Q: The target is the KH-like domain of the GTPase Der from Legionella pneumophila: QSFSTPKLTRLLQDISAKHTPPCINGRRIKLRYAHLGGHNPPVIVIHGNQLDALPESYKRYLNNEFIKHLGLVGTPLKIEFKGGQ

The starting design is a 67-residue minibinder: GEINTDLFSEEEMSALLRRFLRPIARLKRRGRREEAKARAAARFGLPLEAIRDEFEEFEEAERRRRQ

The predicted pose of the binder on its target:
């Protein structure tokens, strides 16, 4: 199954609007866009700021939402994060 | 046509996006910069707000590199 960058980014925006990431150092952690970075298993790369500060609970939330909305239940999914500041 | 960024590594995507954003920083007029950002958003298939955020980060990184 193929997931385009615009589709993944729209989904990312919907997921983060439903449950917003926390603010760190007076700045909200922002999830900017996503794209497919690998196949078998699917790898989603998320770009943003302050992503190394994301709580593990929020990372689980992202994983669960992507699996649900992309129809990947029972399929491993890997998410990679890019954005330290 | 749109740029296909599927299966790019994070480094490849960042490098490619930077190549489109650097010329925008040199435009002197806000209106022309906004038009260029919209064009980049269309080329990458990204929301304009995502490109705006990337551009702000690009400009901040460029300022830090010069210092």
């Amino acid at each position: 199954q193929s997931f385009s960058t615009p589709k993944l980014t729209r989904l990312l925006q919907d997921i983060s609007a439903k449950h917003t990431p926390p603010c760190i150092n007076g700045r909200r952690i922002k999830l900017r866009y996503a794209h497919l970075g690998g196949h078998n298993p699917p790898v989603i790369v998320i770009h943003g700021n302050q992503l190394d500060a994301l709580p593990e609970s929020y990372k689980r939330y992202l994983n669960n939402e992507f699996i649900k909305h992309l129809g990947l239940v029972g399929t491993p999914l890997k998410i990679e994060f890019k954005g330290g500041q | 046509g749109e740029i296909n960024t599927d299966l790019f590594s994070e480094e490849e995507m960042s490098a490619l996006l930077r190549r489109f954003l650097r010329p925008i920083a040199r435009l002197k007029r806000r209106g022309r910069r906004e038009e260029a950002k919209a064009r980049a958003a269309a080329r990458f298939g990204l929301p304009l707000e995502a490109i705006r955020d990337e551009f702000e980060e690009f400009e901040e990184a460029e300022r830090r590199r010069r210092q």

What does the site look like?

A: Target strands supply K30, R32, Y33, H35, L36, G37, G38, V45, H47 and K82, a mix of positive charges, rings and nonpolar surface. T5, P6, T9 and Q13 are helical, while S2 and H39 lie in loops. All structures and outcomes here are computed predictions, plausible but untested by experiment.

Q: What does D53P+E54L do in the binder's third helix?

A: The starting design, our current lead, cannot be placed reliably on the target, so its contacts are unknown. This pair is expected to reduce affinity, and placement stays uncertain. Proline may disrupt the helix, and two acids that could complement a basic site are gone, but the effects cannot be separated.

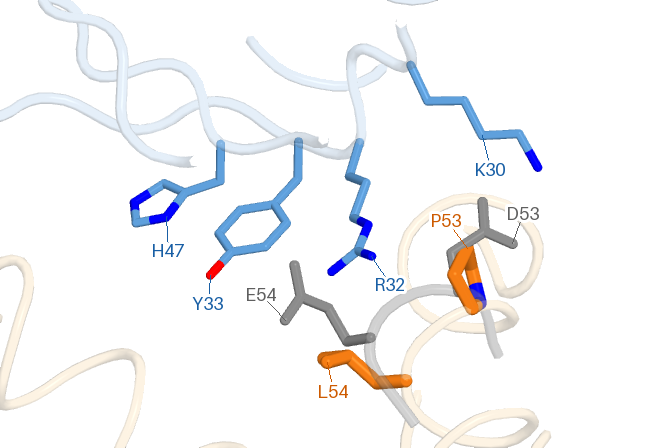
D53P+E54L is shown with target K30, R32, Y33 and H47, with old side chains gray, new ones orange and target residues blue. In every panel, a dashed line is a polar contact in that particular model; the discussion ignores those that don't recur across predictions.

Q: And S9Q, in a binder loop?

A: Predicted affinity falls, with no clear binding position. Serine often caps the start of a helix, a job glutamine may do less well.

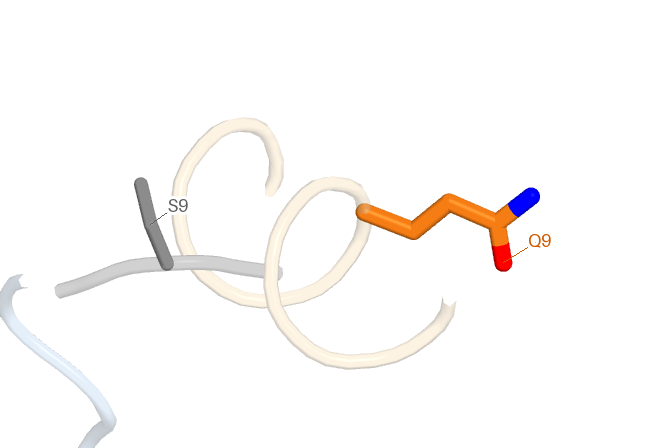
S9Q is shown with the old binder overlaid on the new pose and no target residue close enough to draw.

Q: What about M13L in the first helix?

A: It is expected to reduce affinity. Leucine is hydrophobic too, though branched and shorter, and there are no dependable contacts to explain the difference.

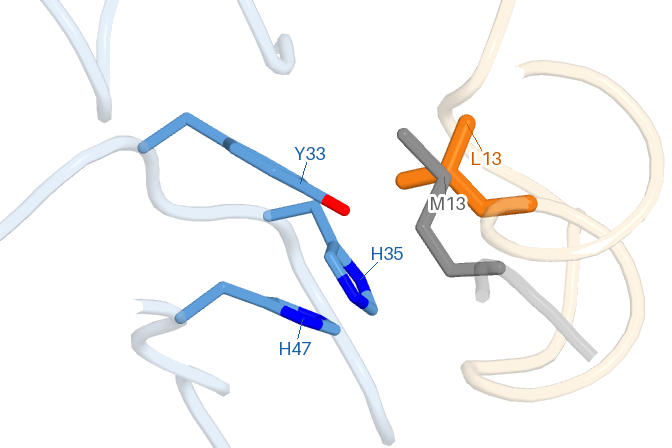
M13L appears with target Y33, H35 and H47.

Q: How does the loop mutation L46T fare?

A: Weaker binding is predicted. Threonine offers less nonpolar surface, which might matter, but the interface remains unresolved.

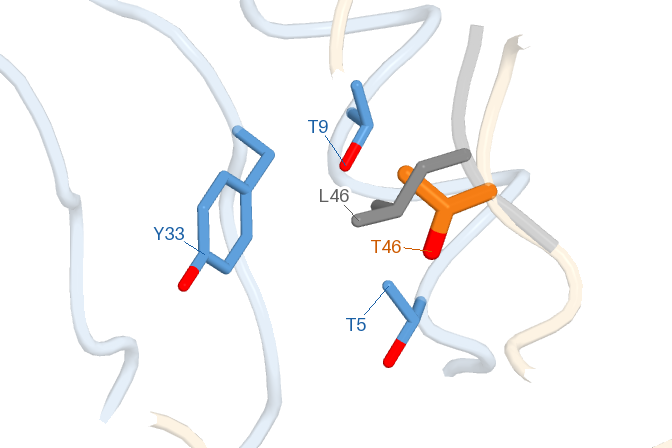
L46T appears with target T5, T9 and Y33.

Q: What happens with L17Q+E54P, in the first and third helices?

A: Together they are expected to reduce affinity, again without a settled pose. Losing a hydrophobic side chain or putting proline into a helix could each be responsible.

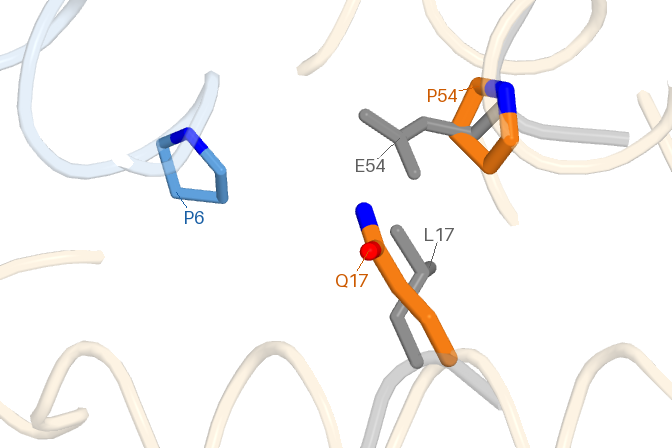
L17Q+E54P is shown with target P6, the old binder overlaid on the new pose.

Q: And E54Q alone?

A: Modelled affinity drops. The pose is uncertain, but glutamine keeps roughly the same size, suggesting that the negative charge is useful.

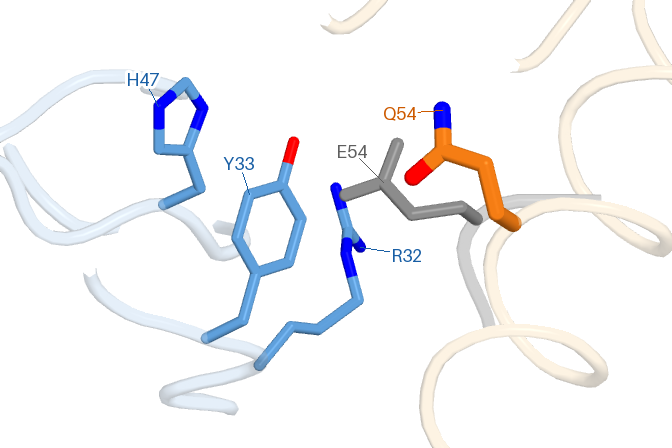
E54Q appears with target R32, Y33 and H47.

Q: What does S14T do in the first helix?

A: It is expected to leave affinity about the same and is not kept. The threonine only grazes target H47, so its extra methyl group probably adds little.

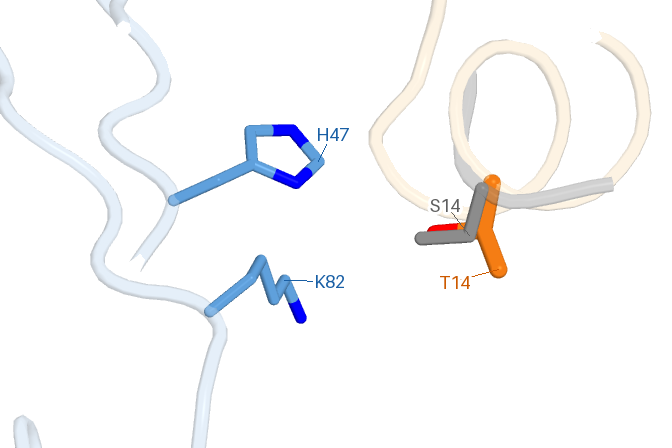
S14T appears with target H47 and K82.

Q: What about A50D in the third helix?

A: The prediction is reduced affinity, with no trustworthy placement. Aspartate favors helices less than alanine and is costly to bury, and either could count against it.

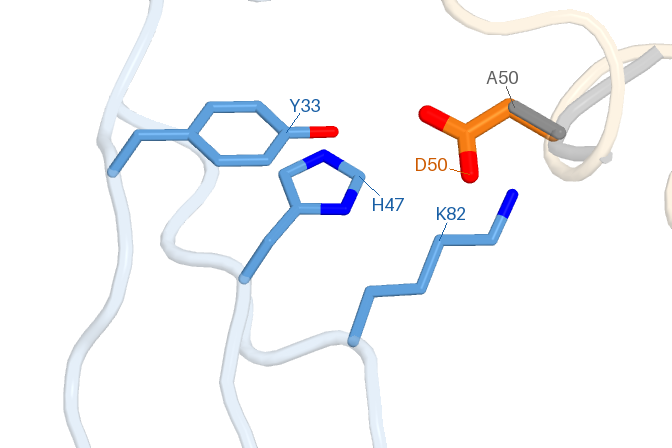
A50D is shown with target Y33, H47 and K82, the old binder overlaid on the new pose.

Q: How does L46F compare with the current lead?

A: It is expected to reduce affinity. Without a defined interface, it is unclear what the larger ring does in this loop.

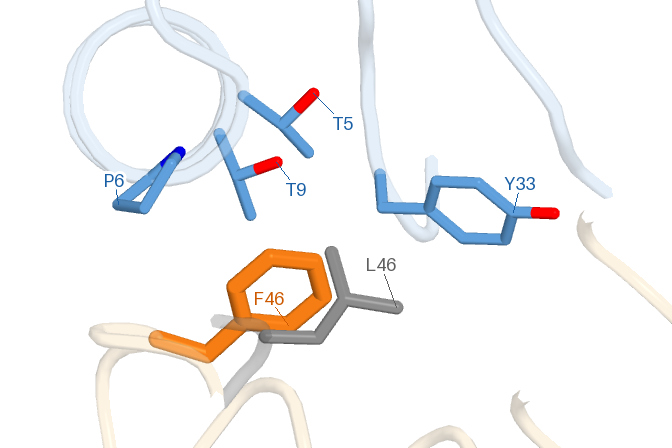
L46F appears with target T5, P6, T9 and Y33.

Q: And E10A in the first helix?

A: The glutamate's contacts are unknown, but replacing it is expected to enhance affinity greatly, and this variant becomes the current lead. The binder now has a credible pose, with A10 resting against target K82. Although glutamate might seem a natural partner for lysine, this spot apparently suits a small, uncharged side chain. Alanine may also steady the helix.

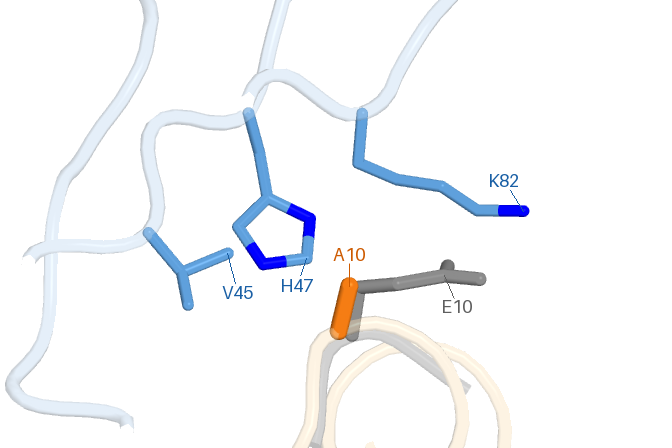
E10A appears with target V45, H47 and K82.

Q: What does L46F do with A10 in place?

A: In the current lead, L46 nestles against target T9 and Y33. The mutation is expected to reduce affinity sharply. The binder loses its reliable placement, perhaps because the rigid ring does not fit the space leucine occupies.

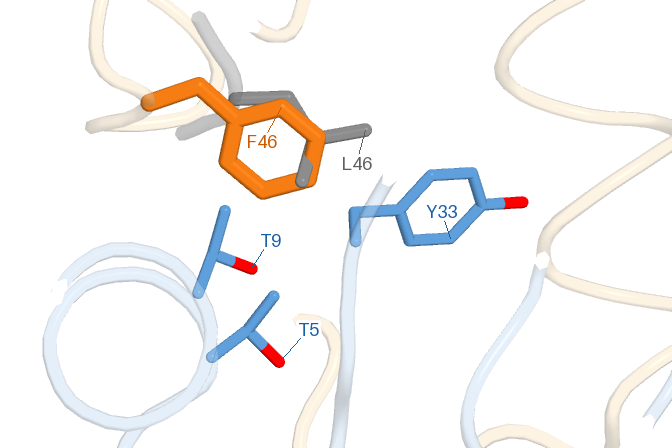
L46F appears with target T5, T9 and Y33.

Q: What about E57D in the third helix?

A: E57 lies against target R32 and forms a salt bridge with it. Shortening it is expected to enhance affinity, so D57 joins A10 in the current lead. Aspartate keeps the bridge without the packing, while binder L46 loses contact with target T9. A shorter acid may give up less freedom on pairing, but the contacts alone do not explain the gain.

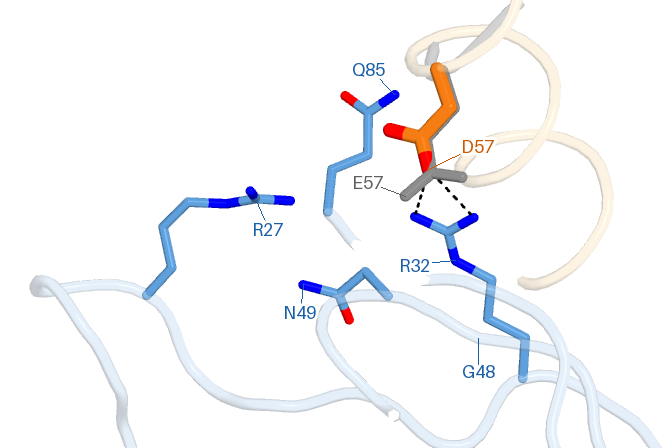
E57D appears with target R27, R32, G48, N49 and Q85.

Q: How does D6E+M13F fare?

A: Binder loop residue D6 brushes target F3, S4, T5 and L36, while M13 sits against target Y33, H35 and H47. Lower affinity is predicted for the pair. E6 retains only the light contact with L36, and F13 meets the same three rings. Flexible methionine may fit them better, though the longer acid could equally be the cause.

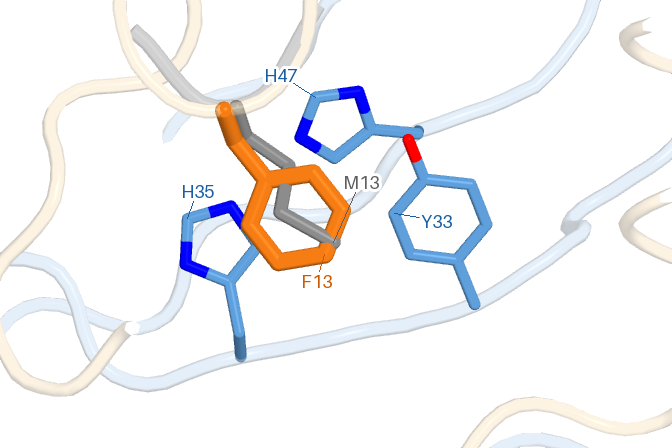
M13F appears with target Y33, H35 and H47.

Q: And L46F alongside both A10 and D57?

A: Here L46 leans only on target Y33. The mutation is expected to reduce affinity, even though F46 reaches target T5 as well as Y33 and binder P47 gains contact with target Q13. The ring may shift the loop unfavorably, as more contact need not mean a better fit.

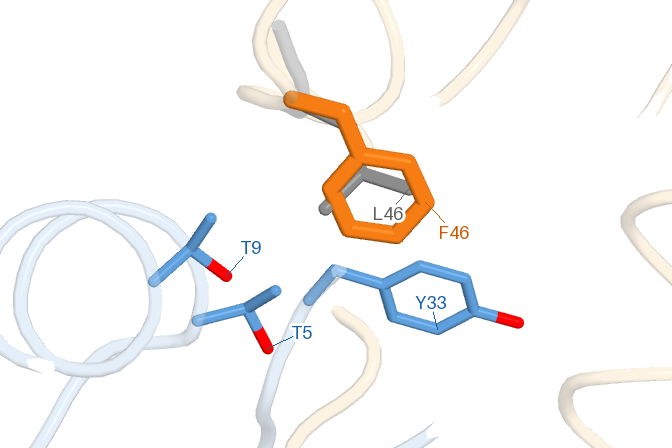
L46F is drawn with target T5, T9 and Y33.

Q: What happens with L7G+F44L?

A: Binder loop residue L7 makes a backbone-to-backbone hydrogen bond with target L36 and lies against L36, G38 and H39. F44, in the binder's second helix, just skims target T5. The pair is expected to enhance affinity, and both mutations enter the current lead. G7 keeps the backbone bond without the packing, L44 still skims T5, and binder D6 gains a hydrogen bond to target H39. Glycine may let the loop settle more comfortably, but neither mutation can be credited alone.

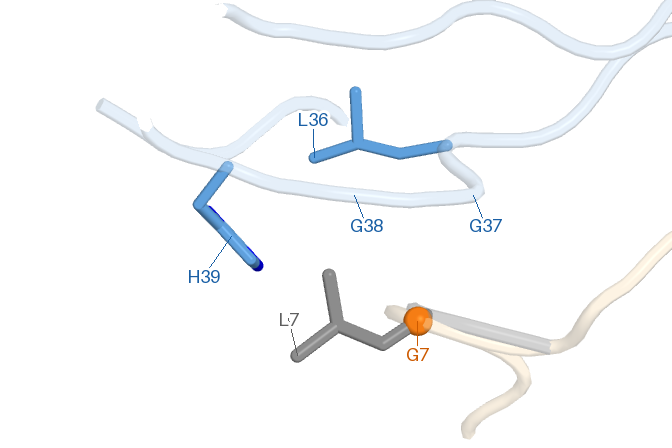
L7G appears with target L36, G37, G38 and H39.

Q: What about M13N?

A: M13 still rests against target Y33, H35 and H47. A large loss of affinity is expected, and the current lead stays. N13 holds on to H35 only, and the bond from binder D6 to target H39 disappears. A short polar amide probably cannot cover these rings as methionine does.

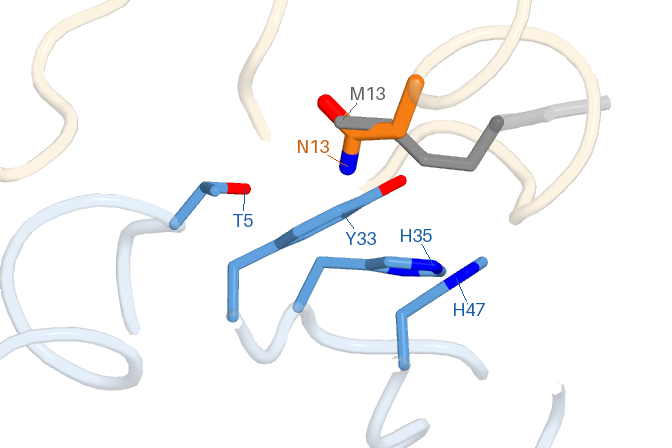
M13N appears with target T5, Y33, H35 and H47.

Q: Which variant ranks highest overall?

A: The one carrying L7G+E10A+F44L+E57D, which has a confidently modelled interface and far higher predicted affinity than the start: GEINTDGFSAEEMSALLRRFLRPIARLKRRGRREEAKARAAARLGLPLEAIRDEFEDFEEAERRRRQ

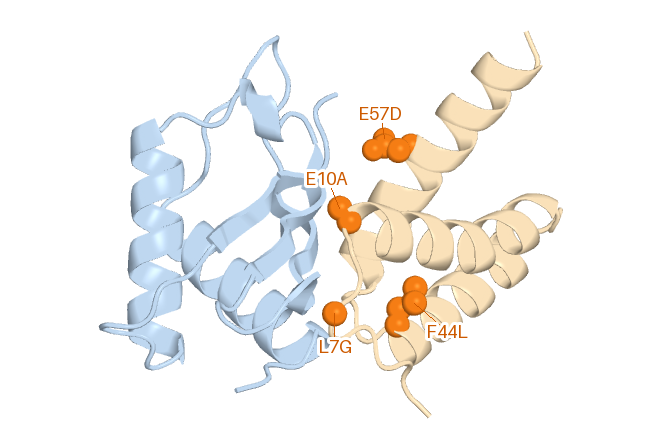
The whole complex shows the target in pale blue and the binder in pale orange, with side chains that differ from the start as orange spheres.

Q: So what does this target want from a binder?

A: The predictions favor well-fitted nonpolar side chains over the target's rings. Binder M13 spans target Y33, H35 and H47, while binder L17 and L46 also cover Y33. Nearby, binder P47 meets target T9, and a small alanine at binder position 10 suits target K82.

They also favor acids along the third helix. Binder D53, E54 and D57 all form salt bridges with target R32, and D53 pairs with target K30 too. The shorter acid is preferred at 57, while binder A50, against R32, fares better as alanine than as another aspartate.

The binder's early loop supplies hydrogen bonds, from its T5 to target T5, its D6 to target H39, and its G7 backbone to target L36, a bond that needs no side chain.

The predictions argue against leucine or asparagine at binder position 13, phenylalanine or threonine at 46, and neutralizing E54. Proline in the third helix also looks unfavorable, although that evidence comes only from paired mutations.